A nanobody against a bacterial acyltransferase

An arginine stands on one of the strands of this bacterial acyltransferase, a long, charged side chain with a tyrosine and isoleucines for neighbours. That patch was the site for a nanobody, which a script altered round by round, always starting from the current lead. All structures and binding effects here were computed, and none has been tested at the bench.

The target, possibly one domain of the enzyme: THGIYYQANGRLSIGKGTYIAPNVGLITENHDVSEPNKRAGAKDVIIGEKCWIGMNSVILPGVTLGDHTVVGAGAIVTKSFLEGYCVIAGNPAKKIKEIEK

The starting nanobody: EVQLQASGGGLVQPGGSLRLSCAASGIVSKILFMSWYRQAPGKQREVVATISSSGETAYQDSVEGRFTISRDMAKNTVYLQMNSLKPEDTAVYFCNALVLRDGPTDYWGQGTQVTVSS

Computed backbone of the complex, before any changes:
């Protein structure tokens, strides 16, 4: 279901039309209170609209997936794919093809 | 550079109300979230309420129904209306903006003290 959720004091956002298959791990973290500067990266998970998140995949803290991202079954997503419109797969997940806009 | 100016803290009795404000300036990129966090003595900082650029909201369970986050789109200002305050709400409250630059980046305002005490 789309919306903003809290998980382990991290923020989780799921865009409209996104499908999350069974046994997907969406892993967030609380922000570090001892952060030495204001530009520390976020530990949130942000999933855009119209994405397909495959079964048994894991999305790690700090990952942002743009709209229309397809995550292959079993993928371990360790970095962001901000532009979306792509298929990513593997461990670590890498773009394996583009999706026509 | 993004700057956040928070205000509105103070001392109130249990059951009272306060309204926190946070004005953002220096925004040259898309704001993904604006949030309020709080930190009580001896505890970790925790997220309290979040509002997205599209107006979606989320609340920590312990404040849902009592606190309301809202936004003035014209002023890039976010508010936290805190009603039915309890002693356990005592904390320093921090405004946060998550801004999309070369990836998401957090910006923090200075804290404002909220004390709920008889």
């Amino acid at each position: 279901t789309h919306g903003i959720y809290y998980q382990a004091n991290g923020r989780l956002s799921i865009g409209k039309g996104t499908y999350i298959a069974p046994n997907v791990g969406l892993i967030t973290e609380n922000h570090d209170v001892s952060e030495p500067n204001k530009r520390a990266g976020a530990k949130d998970v942000i999933i855009g609209e119209k994405c397909w998140i495959g079964m048994n995949s894991v999305i790690l803290p700090g990952v942002t997936l743009g709209d229309h991202t397809v995550v292959g079954a079993g993928a371990i997503v360790t970095k962001s794919f901000l532009e979306g419109y792509c298929v990513i797969a593997g461990n670590p997940a890498k773009k394996i093809k583009e999706i026509e806009k | 550079e993004v700057q956040l100016q928070a205000s509105g803290g103070g001392l109130v009795q249990p059951g009272g109300s306060l309204r926190l404000s946070c004005a953002a300036s220096g925004i040259v990129s898309k704001i993904l979230f604006m949030s309020w966090y709080r930190q009580a003595p001896g505890k970790q900082r925790e997220v309290v309420a979040t509002i997205s650029s599209s107006g979606e909201t989320a609340y920590q369970d312990s404040v849902e129904g009592r606190f309301t986050i809202s936004r003035d789109m014209a002023k890039n200002t976010v508010y936290l209306q805190m009603n039915s305050l309890k002693p356990e709400d005592t904390a320093v409250y921090f405004c946060n903006a998550l801004v999309l630059r070369d990836g998401p980046t957090d910006y923090w305002g200075q804290g404002t003290q909220v004390t709920v005490s008889s």

Numbering runs sequentially along each chain and follows no antibody scheme. In the starting model, the target's Arg11 formed a salt bridge with the binder's Asp106 and hydrogen bonds with its Ser35 and Asn96. The binder's CDR2 lay against the target's Ile4 and Tyr6.

The opening round paired F33M with A58T, which the models suggested may render the binder far less potent than the starting design. Phe33, in CDR1, had rested against the target's Ile4, Arg11, Ser13 and Ile46, while Ala58, in CDR2, had packed against Ile4 and Tyr6 and hydrogen-bonded to Tyr6 through the backbone. The variant had no reliable placement on the target. Methionine's flexibility or threonine's extra bulk could have been responsible.

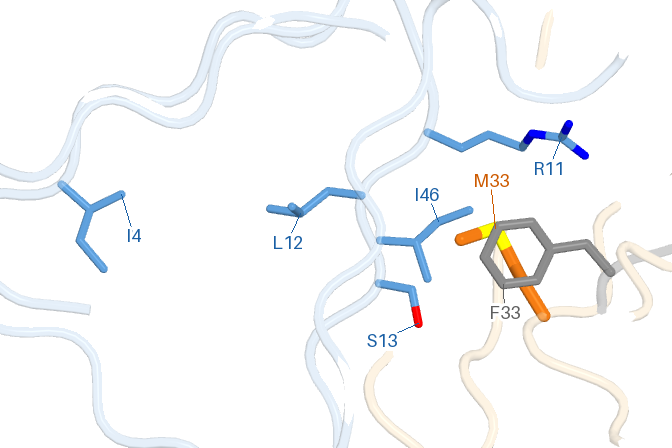
F33M is shown with the target's Ile4, Arg11, Leu12, Ser13 and Ile46, with the old side chain gray, the new one orange and target residues blue. Each close-up shows one of several predicted models, with close polar atoms joined by dashes; the text follows the consensus of the predictions, so the two can differ.

Once S35A and N96I were introduced, the binder was predicted to bind much more loosely. Ser35 in CDR1 and Asn96 in CDR3 had both hydrogen-bonded to the target's Arg11, and neither new side chain could do so. No convincing complex emerged, plausibly because burying an arginine is costly without oxygens to receive its hydrogen bonds.

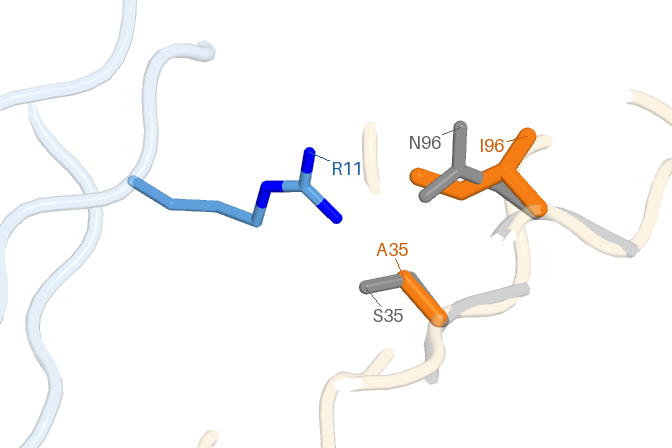
S35A and N96I are laid onto the earlier design's pose beside the target's Arg11.

The next change, N96Y with Y107T, seemed to hurt predicted binding badly. It replaced the binder's compact amide beside the target's Arg11 with a large ring, and removed the CDR3 tyrosine that had leaned on the target's Lys38. The binder found no settled position. Crowding near the arginine was a reasonable suspicion, though the lost ring could also have mattered.

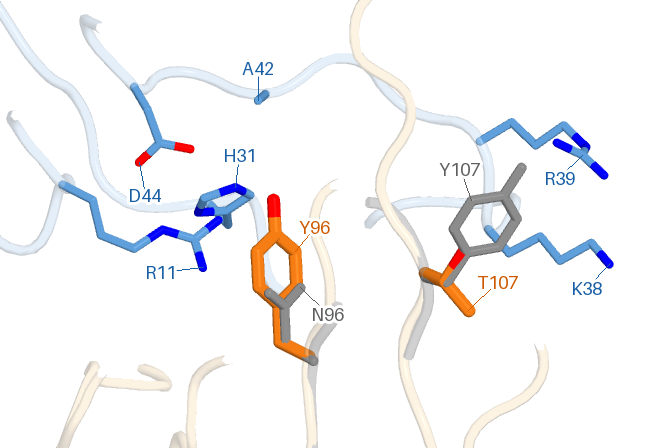
N96Y and Y107T are overlaid on the earlier pose with the target's Arg11, His31, Lys38, Arg39, Ala42 and Asp44.

Where T50L and Y107R were made, predicted affinity fell steeply. Thr50, in CDR2, had touched the target's Ile4, Tyr6 and Arg11, holding Tyr6 through both backbone and side-chain hydrogen bonds. Leucine is larger and has no hydroxyl, while the new arginine put a positive charge where the binder had met the target's Lys38. Either might explain why the model could not place the variant.

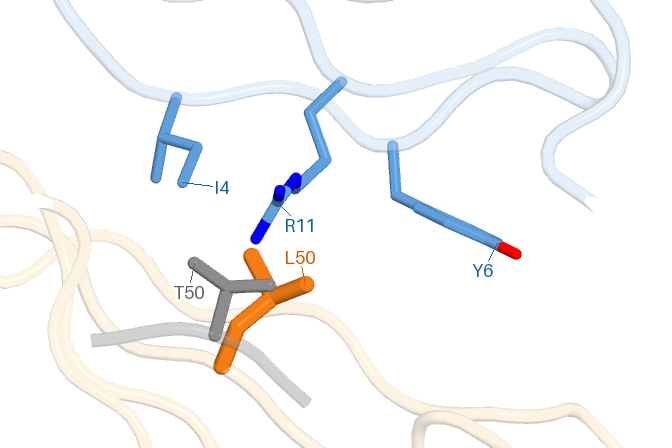
T50L is shown with the target's Ile4, Tyr6 and Arg11.

Y59F with L100M, by the calculation, may render the binder more potent than the starting design. Position 59 in CDR2 only grazed the target's Tyr6, with or without its hydroxyl. In CDR3, Leu100 had made no lasting contact, whereas Met100 reached the target's Ile46, as the binder's Pro104 now did too. The binder's Ser52 also took up packing against the target's Ile4 as Glu56 let go. Better nonpolar cover for Ile46 was a plausible reason, though the swaps were not separated. This became the current lead.

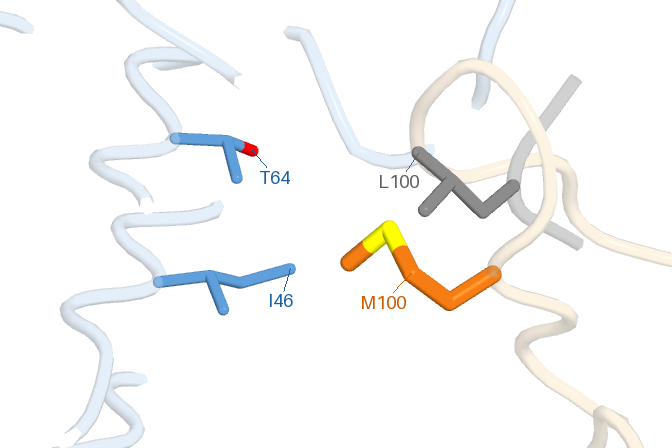
L100M is shown with the target's Ile46 and Thr64.

With A58V and D106V in place, the binder was expected to hold the target far more loosely, and its position became uncertain. Valine added a branch where Ala58 had fitted closely against the target's Ile4 and Tyr6. Asp106, in CDR3, lay near the like-charged Asp44 of the target, but it also supplied the salt bridge to Arg11 and hydrogen bonds to His31 and the Gly41 backbone. Relieving that repulsion meant surrendering all of these.

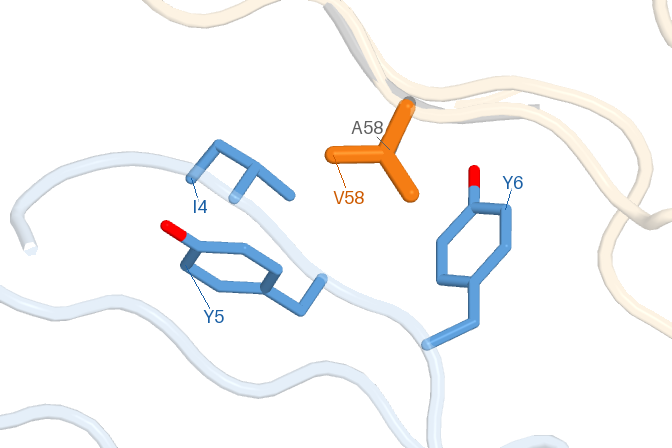
A58V is laid onto the earlier pose with the target's Ile4, Tyr5 and Tyr6.

The S52G and E56D change in CDR2 seemed to help in the model. Ser52 had packed against the target's Ile4, which glycine only brushed. Glu56 had skimmed the target's His2, Gly3, Ile4 and Lys16, whereas the shorter Asp56 settled onto Ile4. The binder's framework Tyr37 also picked up a hydrogen bond to the target's His31. Smaller residues may have let the loop sit more neatly, and both swaps were carried forward.

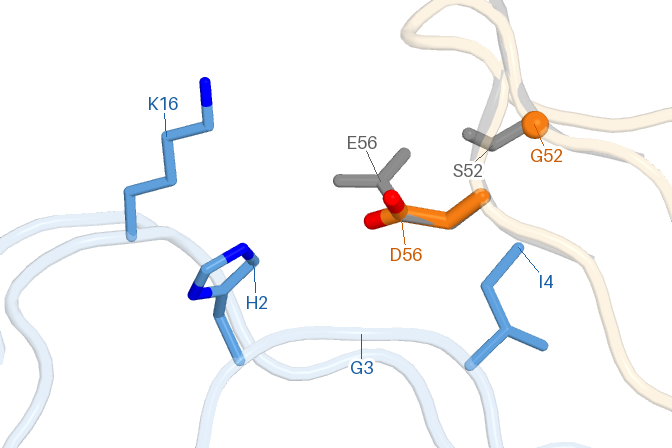
E56D and S52G are shown with the target's His2, Gly3, Ile4 and Lys16.

When T50V and G103I were made, computed affinity dropped sharply below the current lead's, with no dependable binding geometry. Valine has nearly threonine's shape but cannot make the side-chain hydrogen bond to the target's Tyr6. Gly103 had scarcely met the target's Leu82, though an isoleucine there could have restricted the bend of CDR3, so the hydroxyl could not take all the blame.

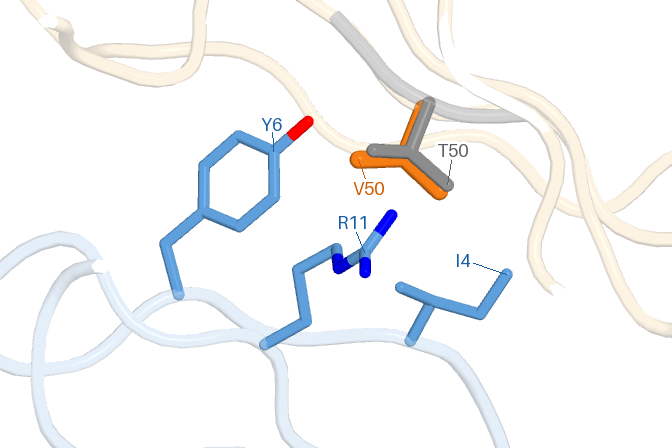
T50V is overlaid on the earlier pose with the target's Ile4, Tyr6 and Arg11.

F33I with D102T was predicted to leave the binder much less potent. Phe33 had been packing against the target's Ile4 and Arg11, but Ile33 met Arg11 and Ser13 instead, and the whole binder shifted. Its Thr50 and Leu98 gained contact with Arg11, while hydrogen bonds broke from its Ser35, Tyr37 and Arg45 to the target's Arg11, His31 and Asn30, respectively. Position 102 in CDR3 stayed at the fringe of the target's Leu82, making position 33 the likelier cause.

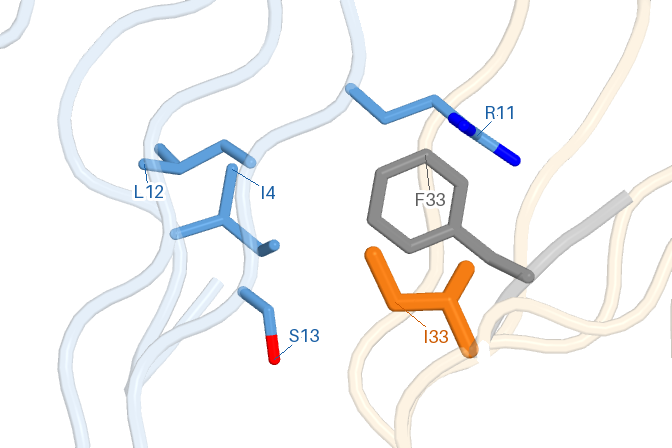
F33I is shown with the target's Ile4, Arg11, Leu12 and Ser13.

Once T50S and P104L went in, the modelled binding was far looser. Serine kept the hydroxyl that could bond to the target's Tyr6 but lacked threonine's methyl for packing by Ile4 and Tyr6. Leucine displaced the rigid CDR3 proline that had lain on the target's Ile46. No trustworthy complex resulted. Position 50 may need both hydroxyl and methyl, although every swap there came with a companion.

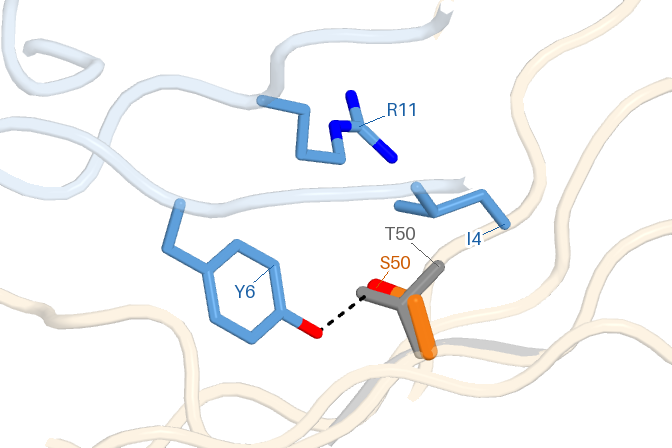
T50S is shown with the target's Ile4, Tyr6 and Arg11.

Combining T57P with the reversion F59Y appeared to hurt predicted binding severely, leaving the binder without a clear position. Its Thr57 and Phe59 had only brushed the target's Ile4 and Tyr6, respectively, so contacts explained little. Since Tyr59 had been compatible with the starting complex, suspicion fell on the proline, which could distort the backbone just before the binder's Ala58.

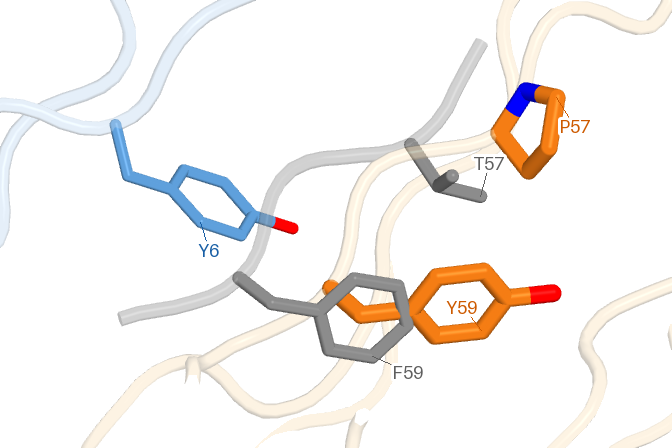
F59Y and T57P are shown with the target's Tyr6.

With D56Q and L98F, predicted affinity slid a long way. Glutamine lengthened and neutralized the CDR2 side chain that had sat on the target's Ile4. Leu98, in CDR3, had been lightly touching the target's Arg11, Gly41, Asp44 and Ile46, and a phenyl ring may not have fitted among them. The model gave no firm arrangement from which to judge.

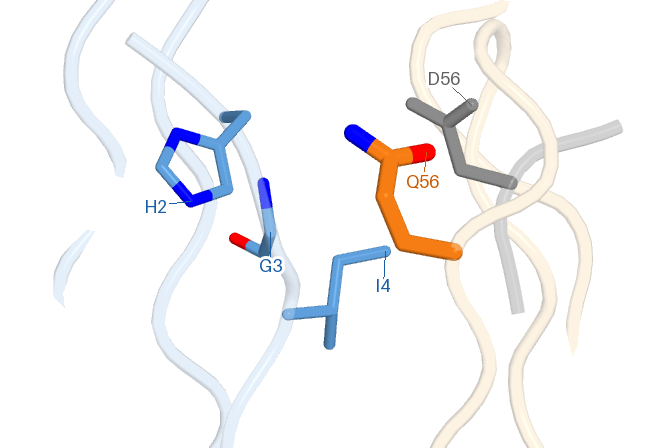
D56Q is shown with the target's His2, Gly3 and Ile4.

S53K with T105K may, the prediction indicated, render the binder more potent than the current lead. Neither position, in CDR2 and CDR3 respectively, made steady contact before or after. The binder's framework rearranged its grip instead: Arg45 and Val47 gained backbone hydrogen bonds to the target's Asn9, while Arg45 released the target's Asn30, and Tyr37 and Trp108 left its His31. The contacts did not reveal how the lysines brought this about. Both were kept.

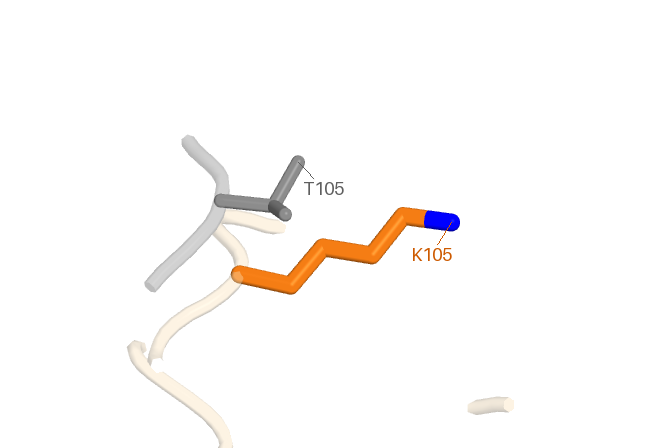
T105K is shown with no target residue close enough to be drawn.

Once F33L was made, on its own, the binder was predicted to bind more tightly. Phe33 had covered the target's Ile4, Arg11 and Ser13, and leucine kept Ile4 and Arg11 while giving up Ser13. An aromatic ring was evidently dispensable in the model, and leucine perhaps fitted better between the isoleucine and the arginine's nonpolar stem. This variant became the current lead.

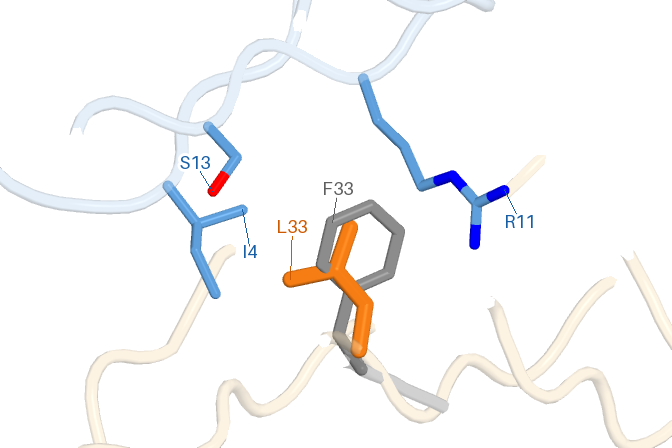
F33L is shown with the target's Ile4, Arg11 and Ser13.

The L32A and F59D change seemed to do considerable harm to computed binding. Leu32, in CDR1, had packed against the target's Ile46, which alanine no longer reached, while Asp59 grazed Tyr6 much as phenylalanine had. The binder also lost backbone hydrogen bonds from Arg45 and Val47 to the target's Asn9, and from Ala49 to Tyr6. New contacts from its Gln60 to the target's Tyr6 and Asn9, and from its Arg45 to Asn30, apparently did not compensate.

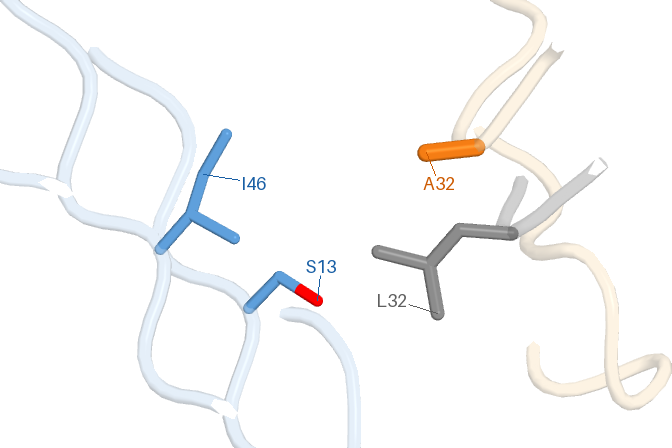
L32A is shown with the target's Ser13 and Ile46.

Where L33V alone was made, predicted affinity fell far below the current lead's. Leucine had pressed against the target's Ile4 and Arg11, but the shorter valine hardly reached them, and new packing of the binder's Leu98 on Arg11 did not make up for it. Like isoleucine earlier, valine branches close to the backbone and failed to pack on Ile4. Position 33 appeared to need reach and the proper shape as well as hydrophobicity.

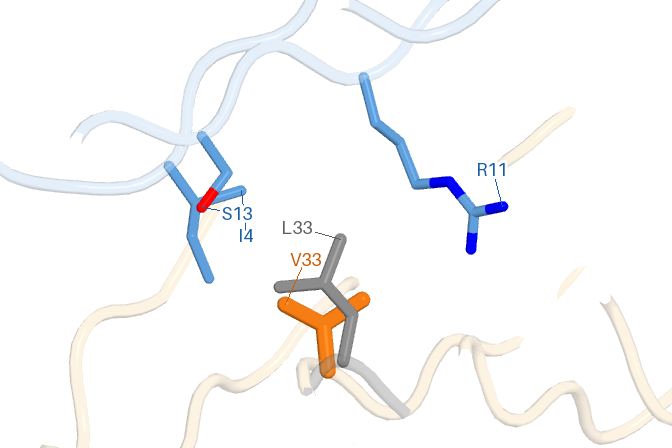
L33V is shown with the target's Ile4, Arg11 and Ser13.

The best design overall carried F33L, S52G, S53K, E56D, Y59F, L100M and T105K. It was predicted to bind far better than the start, with a confidently modelled interface.

Its sequence: EVQLQASGGGLVQPGGSLRLSCAASGIVSKILLMSWYRQAPGKQREVVATIGKSGDTAFQDSVEGRFTISRDMAKNTVYLQMNSLKPEDTAVYFCNALVMRDGPKDYWGQGTQVTVSS

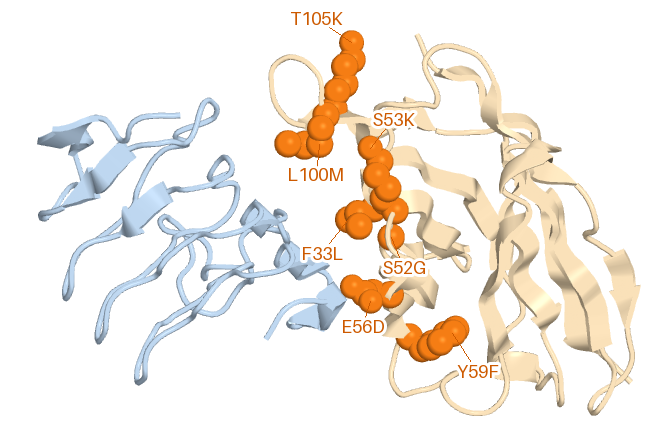
The whole final complex is shown with the target pale blue, the binder pale orange and side chains that differ from the start as orange spheres.

The predictions favored a binder that surrounds the target's Arg11 with oxygens, here from Ser35, Tyr37, Asn96 and the negatively charged Asp106, and lays a leucine from position 33 across Arg11 and Ile4. Along the target's Ile4 and Tyr6, they favored compact side chains: threonine at binder position 50, aspartate at 56 and alanine at 58. Backbone hydrogen bonds completed that edge, from the binder's Ala49, Thr50 and Ala58 to Tyr6 and from its Arg45 and Val47 to Asn9. The target's Ile46 took nonpolar cover from the binder's Leu32, Leu98 and Pro104.

The clearest thing to avoid was a short side chain branching near the backbone at binder position 33. On the weaker evidence of paired swaps, the predictions also argued against stripping polar partners from the target's Arg11, replacing the binder's Thr50, enlarging its Ala58, putting proline at 57 or uncovering the target's Ile46.